# A nanobody against an alphaproteobacterial DNA-binding protein

The surface this nanobody covers combines strands and neighboring loops, with acidic, basic and nonpolar side chains close together. It belongs to a DNA-binding protein from Alphaproteobacteria, and the sequence shown may be a single domain. Every structure and binding outcome here is computed, not measured.

Target sequence: MNDFSQIPPVYAGIFTADKPPSLIGGQCTSCGAHHFPKPDICPDCLSEVRGADFGQSATIYSVTTVRTRAPLGLPSPYSVALVDLEDVPCRIFALMDPEQAGSFSIGQRVSLHVAPIGVNNEQKACLRPYFSADK

Starting binder: QVQLQESGGGLVQPGGSLRLSCAASGTIDTDNPMGWYRQAPGKERELVASISGFGQTKYAESVEGRFTISRDNVKNTLYLQMNSLKPEDTAMYYCRDRLSISWGQGTQVTVSS

Modelled complex:
């Protein structure tokens, strides 16, 4: 059982500690647009944005493997992707599972995980969300 | 620091109803999704109901149609109405801001004949 209760998130307010985890983003109270991370004010119409469950499933829109020195203690190589969330109409930039770096394909279905990866800007261990290919 | 206190649990017969309450010791951020979770002996905690800052609700399949989550933002209180209770609903129930990592004491619900 993974017990990450004492490790802070890399950023506050972007994912749950649930099993399975969910991303938490924002939905505009006026125009209904979805934004990730959650802004205070909707970039489209300037209305209030409130937190919403963005789920844990996505499809890869684009993916790149970075083979140079990784920031913030991320393993090298690592992959990053634009993914289309299945539960809300929102495309986000995301870290891909470092254990699977280089093995991802456009159109592949992936799911959200949360684990200690690297360090935050204060050089302390932190939880990061990432997407893995399901088996 | 806001702490959440669960209440309203108890012993109830199958088919019965209970309403759980979750009171905050301070101001709850009304933008955040809130959830009710449960943990039966020997099992992992699971999310059973969630309510967004908009009031949109989601439920675990096992409780859909029987449980209702609600939020009273004036009273800073989260509720779980549990109807048609079954023995498999027996668990310790917890409320939580879904962005928090901390748990309260919970409130025990026991459904037995």
């Amino acid at each position: 059982m993974n017990d990450f209760s004492q490790i802070p998130p890399v950023y506050a307010g972007i994912f749950t500690a649930d099993k399975p985890p969910s991303l938490i983003g924002g939905q505009c109270t006026s125009c209904g647009a979805h934004h990730f991370p959650k802004p205070d004010i909707c970039p489209d119409c300037l209305s209030e944005v409130r937190g919403a469950d963005f789920g844990q499933s996505a499809t890869i829109y684009s993916v790149t493997t970075v083979r140079t020195r990784a920031p913030l203690g991320l393993p090298s190589p690592y992959s990053v992707a634009l993914v289309d969330l299945e539960d809300v109409p929102c495309r986000i930039f995301a870290l891909m599972d470092p254990e699977q770096a280089g093995s991802f394909s456009i159109g592949q279905r992936v799911s959200l995980h949360v684990a200690p990866i690297g360090v935050n800007n204060e050089q302390k261990a932190c939880l990061r969300p990432y997407f893995s290919a399901d088996k | 620091q806001v702490q959440l206190q669960e209440s309203g649990g108890g012993l109830v017969q199958p088919g019965g109803s209970l309403r759980l309450s979750c009171a905050a010791s301070g101001t709850i951020d009304t933008d955040n999704p809130m959830g009710w979770y449960r943990q039966a002996p020997g099992k992992e905690r699971e999310l059973v109901a969630s309510i967004s800052g908009f009031g949109q609700t989601k439920y675990a399949e096992s409780v859909e149609g029987r449980f209702t989550i609600s939020r009273d933002n004036v009273k800073n209180t989260l509720y779980l109405q549990m109807n048609s209770l079954k023995p498999e609903d027996t668990a310790m129930y917890y409320c939580r801001d879904r962005l928090s990592i901390s748990w309260g004491q919970g409130t025990q619900v026991t459904v037995s004949s």

Numbering runs sequentially along each chain and follows no antibody scheme. Each trial makes a swap in the template, meaning the best design so far, and is compared with it.

## Charged positions in CDR3 and CDR1

What does R98E do in the binder's CDR3? It is predicted to weaken binding greatly. The arginine rests against the target's T16 and forms salt bridges with its D18 and D53. With glutamate, the binder finds no reliable placement, plausibly because a negative charge now faces those acids.

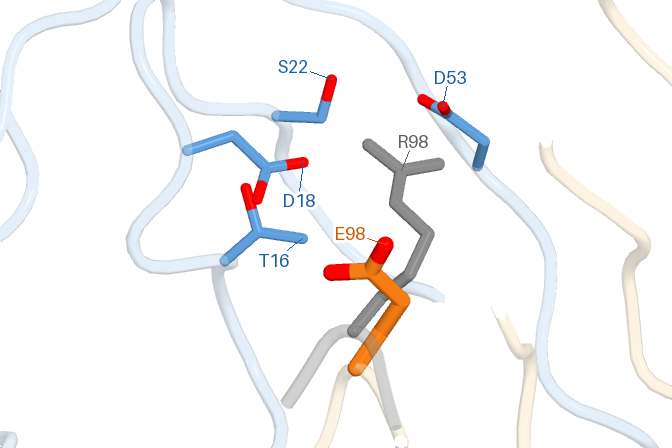
R98E laid onto the earlier pose near target T16, D18, S22 and D53, with the old side chain gray, the new one orange and target residues blue. Only one of the repeated predictions is pictured each time, with dashes for its possible hydrogen bonds; only those that persist from model to model count as bonds in the text.

How does D31Y fare in CDR1? Weaker binding is predicted. The aspartate pairs with the target's K38 and shares a backbone hydrogen bond with its G51, though it also lies near the like-charged E48. Tyrosine gives up the charge and adds bulk, either of which could hurt, but the modelled pose is too uncertain to say.

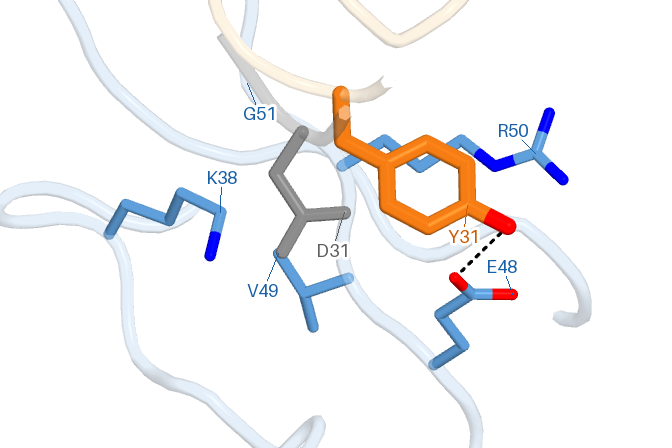
D31Y with target K38, E48, R50 and G51.

What happens with R98L in CDR3? This swap is predicted to weaken binding sharply, and no dependable pose emerges. Leucine is neutral but cannot make arginine's salt bridges to target D18 and D53, so charge repulsion seems not to be the only way to harm this position. The starting design remains the template.

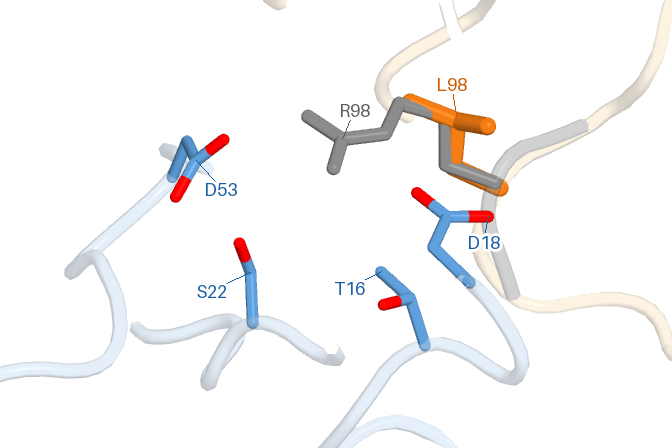
R98L laid onto the earlier pose near target T16, D18, S22 and D53.

## Side-chain size in CDR2 and CDR3

What follows from F54T in CDR2? It is predicted to strengthen binding. Phenylalanine lies across the target's Q27, C28 and T29, whereas threonine touches only Q27 and hydrogen-bonds to it. Binder D31 also comes against target R50, and binder S52 against target A52. The smaller, polar side chain may let the loops settle closer to that strand. F54T enters the template.

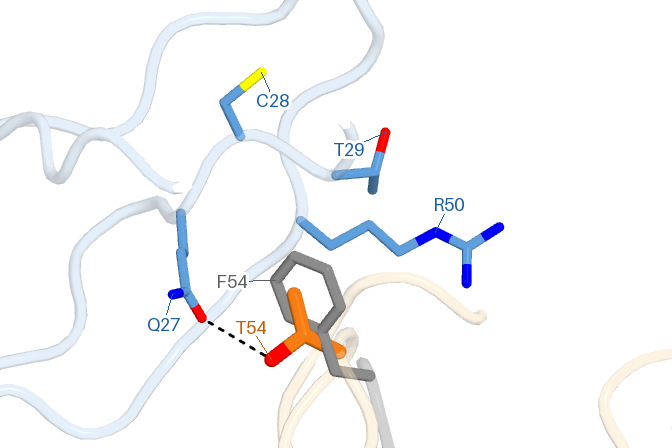
F54T with target Q27, C28, T29 and R50.

Does L99V in CDR3 make a difference? Predicted binding stays about the same. Valine touches the target's G13 and I24 just as leucine does, although binder D31 slips away from target R50. Either aliphatic side chain seems adequate for this nonpolar patch, and the template keeps leucine.

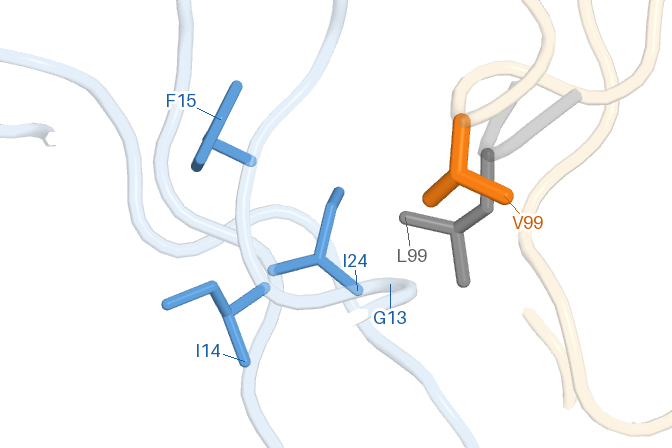
L99V with target G13, I14, F15 and I24.

How about R98H in the same loop? It is predicted to leave binding essentially unchanged. However, the binder adopts a different pose, in which histidine makes no consistent contact with the target. The result therefore does not show that histidine can do arginine's job at target D18 and D53, and the contacts do not explain the tie. Arginine stays.

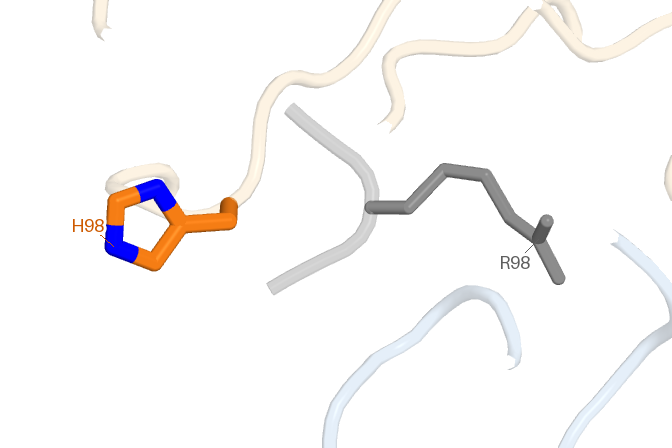
R98H with the old binder laid onto the new pose, where no target residue is close enough to draw.

## Along the target strand from R50 to D53

What is the effect of T30S in CDR1? Stronger binding is predicted. Threonine has no steady partner, but serine hydrogen-bonds to the target's R50, with both backbone and side-chain bonding. Dropping a methyl group may make that approach easier.

The neighbors adjust too. Binder T54 meets R50 and pairs backbone to backbone with target G51, while binder P33 loses touch with G51. Binder D31 trades its backbone link to G51 for a side-chain bond and moves away from target E48. The swap is carried forward.

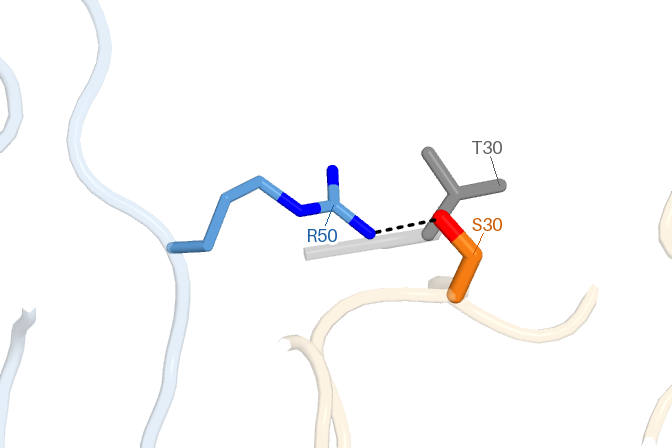
T30S with target R50.

What does S52D bring to CDR2? It is predicted to strengthen binding. Serine touches only the target's A52, while aspartate also reaches the target's D53 and hydrogen-bonds to its backbone. An acid beside an acid looks unpromising, but a carboxylate is a good acceptor for a backbone NH, which may explain the gain. Binder T54 loses contact with target R50, and binder Q56 with target D53. The template now carries T30S+S52D+F54T.

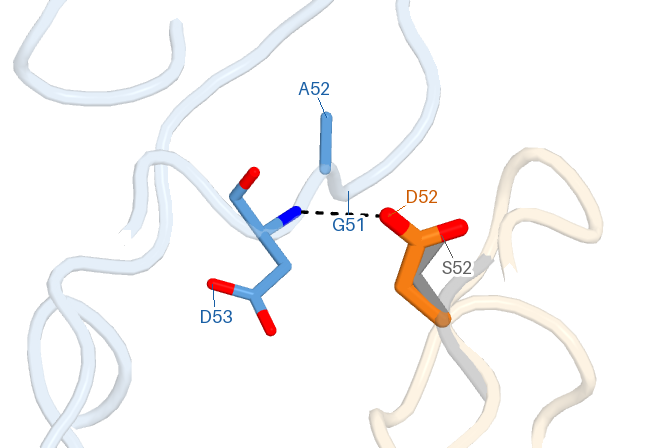
Binder S52D with target G51, A52 and D53.

What comes of G53R, next door in the binder? A large loss in binding is predicted. Glycine uses its backbone to hydrogen-bond with the target's R50 and G51. Arginine loses those bonds and puts its positive charge against R50, and binder S30 lets go of R50 as well. Bulk and repulsion probably both contribute, and a salt bridge gained between binder R96 and target D18 does not compensate. Glycine is retained.

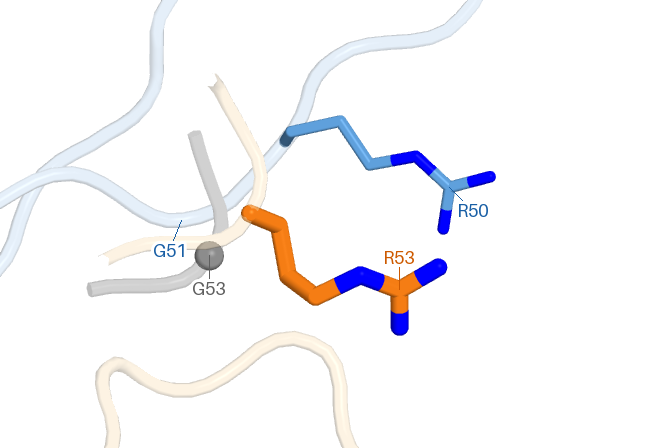
Binder G53R with target R50 and G51.

## The CDR3 arginine and the CDR1 aspartate

How does the template respond to R98A? The swap is predicted to weaken binding severely. Arginine now hydrogen-bonds to the target's T16, S22 and P20 backbone, besides pairing with its D18 and D53. Alanine is too short and nonpolar to do any of this, and the model cannot place the binder with confidence.

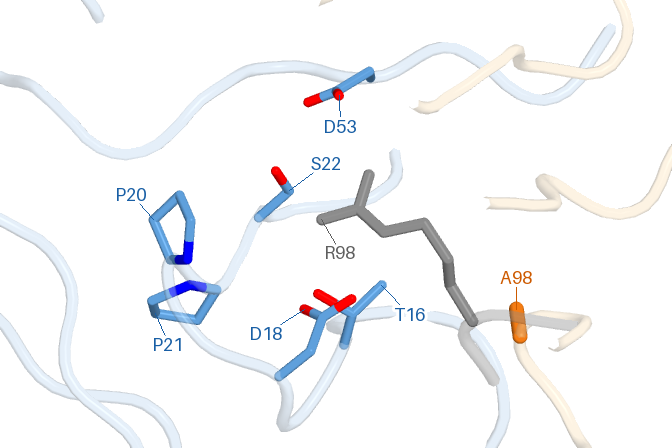
R98A laid onto the earlier pose near target T16, D18, P20, S22 and D53.

And R98Y? Predicted binding is again much weaker, with the pose unresolved. Tyrosine has length and a hydroxyl group but no positive charge. Taken with the other replacements, this suggests that arginine's charge and reach hold this particular pose together, since even histidine ties only in another arrangement. R98 remains.

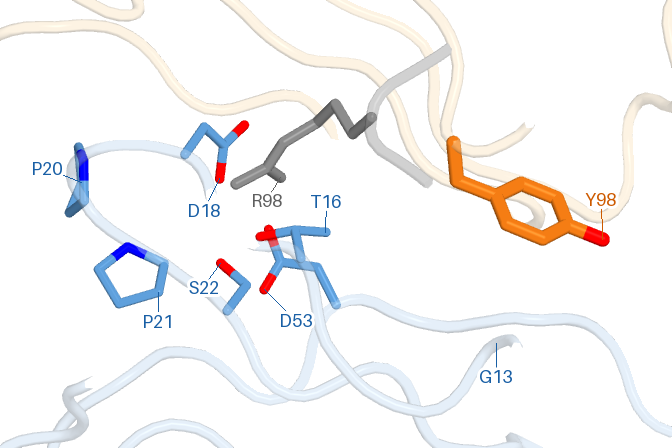
R98Y laid onto the earlier pose near target T16, D18, P20, S22 and D53.

Where does D31W in CDR1 lead? It is predicted to weaken binding. In this template the aspartate forms salt bridges with the target's K38 and R50. Tryptophan leans on target E48 and R50, hydrogen-bonds to E48 and makes a backbone link to G51, but the salt bridges go. So do the hydrogen bonds from binder S30 and G53 to R50. As with tyrosine, a large neutral ring seems a poor substitute for a small acid, and D31 is kept.

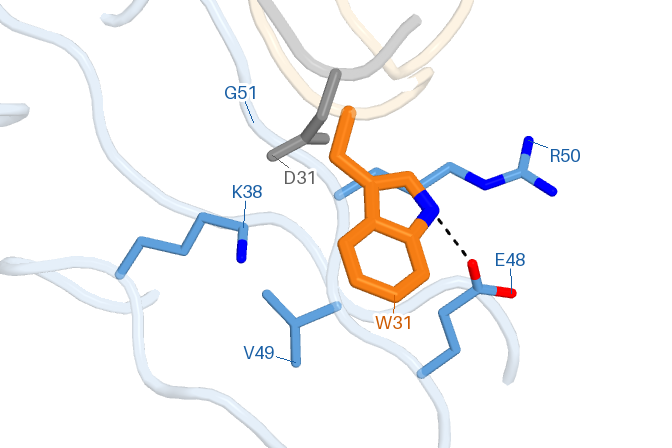
D31W with target K38, E48, R50 and G51.

## The CDR2 turn and the nonpolar patch under CDR3

What if T54F restores the original CDR2 residue? Binding is predicted to weaken greatly. Threonine here touches the target's A52 and shares a backbone hydrogen bond with its G51. Phenylalanine instead spreads over target Q27, C28, T29 and R50, while binder S30 loses its bonds to R50 and binder D31 its side-chain bond to G51. The ring covers more residues but appears to disrupt the polar network, which agrees with the earlier F54T trial. Threonine stays.

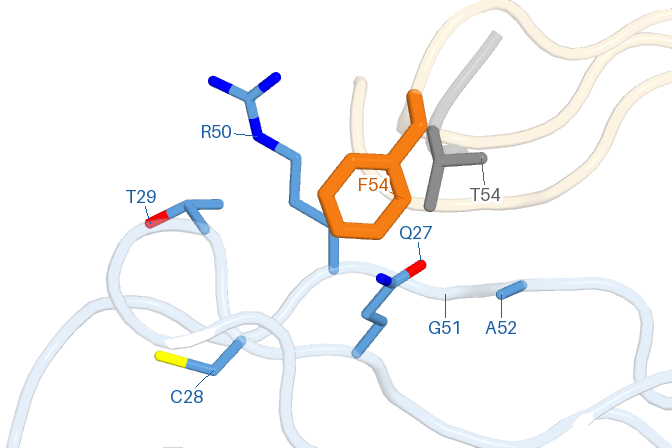
T54F with target Q27, C28, T29, R50, G51 and A52.

How does L99F play out in CDR3? The prediction is stronger binding. By this stage leucine touches only the target's G13, whereas phenylalanine reaches G13, F15 and I24 and probably fills the patch more completely. Binder R98 exchanges its hydrogen bonds to target T16 and P20 for a backbone link to A17. Binder R96 pairs with target D18, and binder T54 returns to target R50. L99F joins the template.

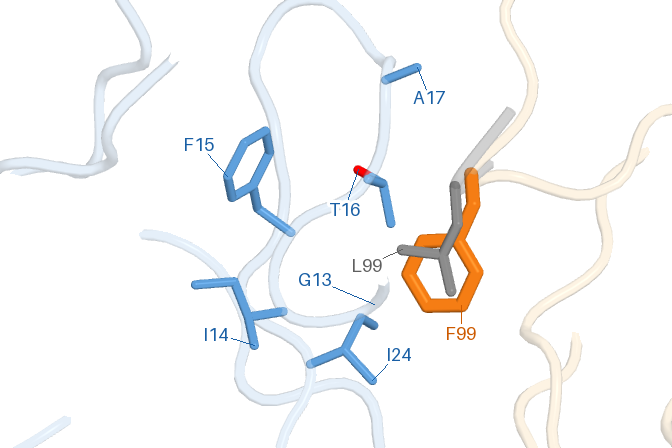
L99F with target G13, F15, T16, A17 and I24.

What does F99I do at that spot? It is predicted to weaken binding substantially. Isoleucine keeps the target's G13 but loses F15 and I24. Binder D52 and T54 also lose contacts along the target strand, and a new salt bridge from binder E44 to target K19 does not make up for them. Being hydrophobic is apparently not enough to match the broad aromatic ring, so F99 is retained.

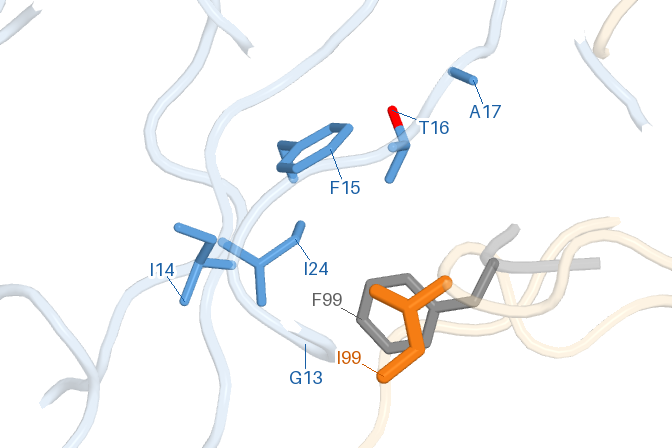
F99I with target G13, F15, T16 and I24.

What is the result of G53S in the binder's CDR2? Weaker binding is predicted. Serine keeps the backbone link to the target's G51 and adds a side-chain bond there, but loses glycine's bond to R50. Binder S30 also loses a bond to R50, and binder T54 its link to G51. Since even a small, neutral side chain disturbs the network, this turn probably needs glycine's compactness or flexibility. The template is unchanged.

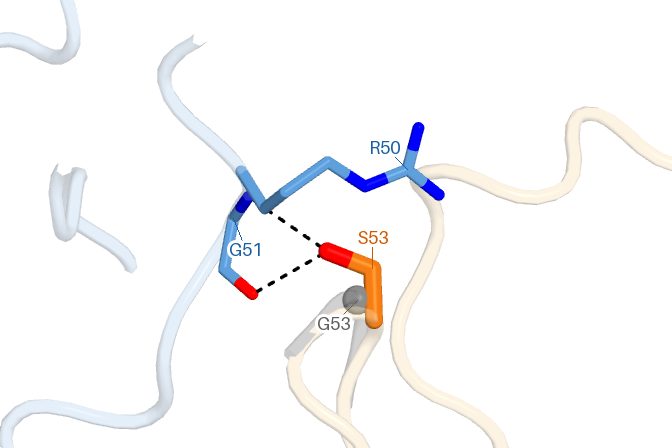
Binder G53S with target R50 and G51.

## What this target wants

The best design overall carries T30S+S52D+F54T+L99F. It is predicted to bind far more strongly than the starting design, and its interface is modelled with confidence.

Final binder: QVQLQESGGGLVQPGGSLRLSCAASGTIDSDNPMGWYRQAPGKERELVASIDGTGQTKYAESVEGRFTISRDNVKNTLYLQMNSLKPEDTAMYYCRDRFSISWGQGTQVTVSS

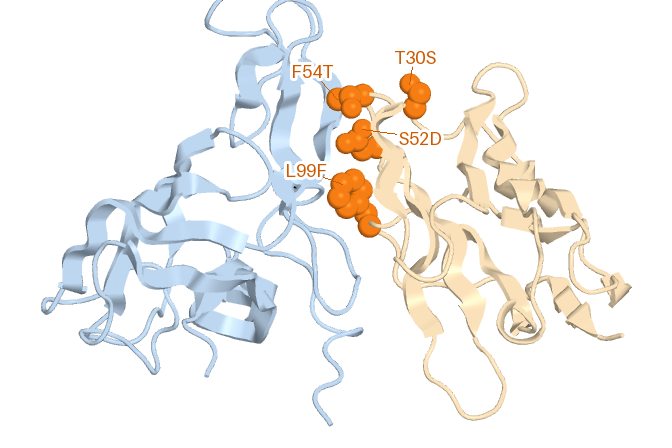
The whole final complex, with the target pale blue, the binder pale orange and the side chains that differ from the start as orange spheres.

Along the target strand from R50 to D53, the predictions favor small binder residues that make hydrogen bonds: serine at 30, aspartate at 52, glycine at 53 and threonine at 54. They also favor aspartate at binder position 31, which pairs with the target's K38 and R50.

At the target's D18 and D53, the predictions favor arginine at binder position 98. Binder R96 and Y37 also engage D18, and binder K58 pairs with target D53 and D87, though none of these was varied. On the nonpolar patch of target G13, F15 and I24, phenylalanine at binder position 99 does best.

The predictions argue against aromatic rings at binder positions 31 and 54, added side chains at 53, and a return to an aliphatic residue at 99. They also disfavor replacing R98, where only histidine holds level, and does so in another pose. In these models, extra bulk pays on the nonpolar patch, while the strand rewards close, polar contact.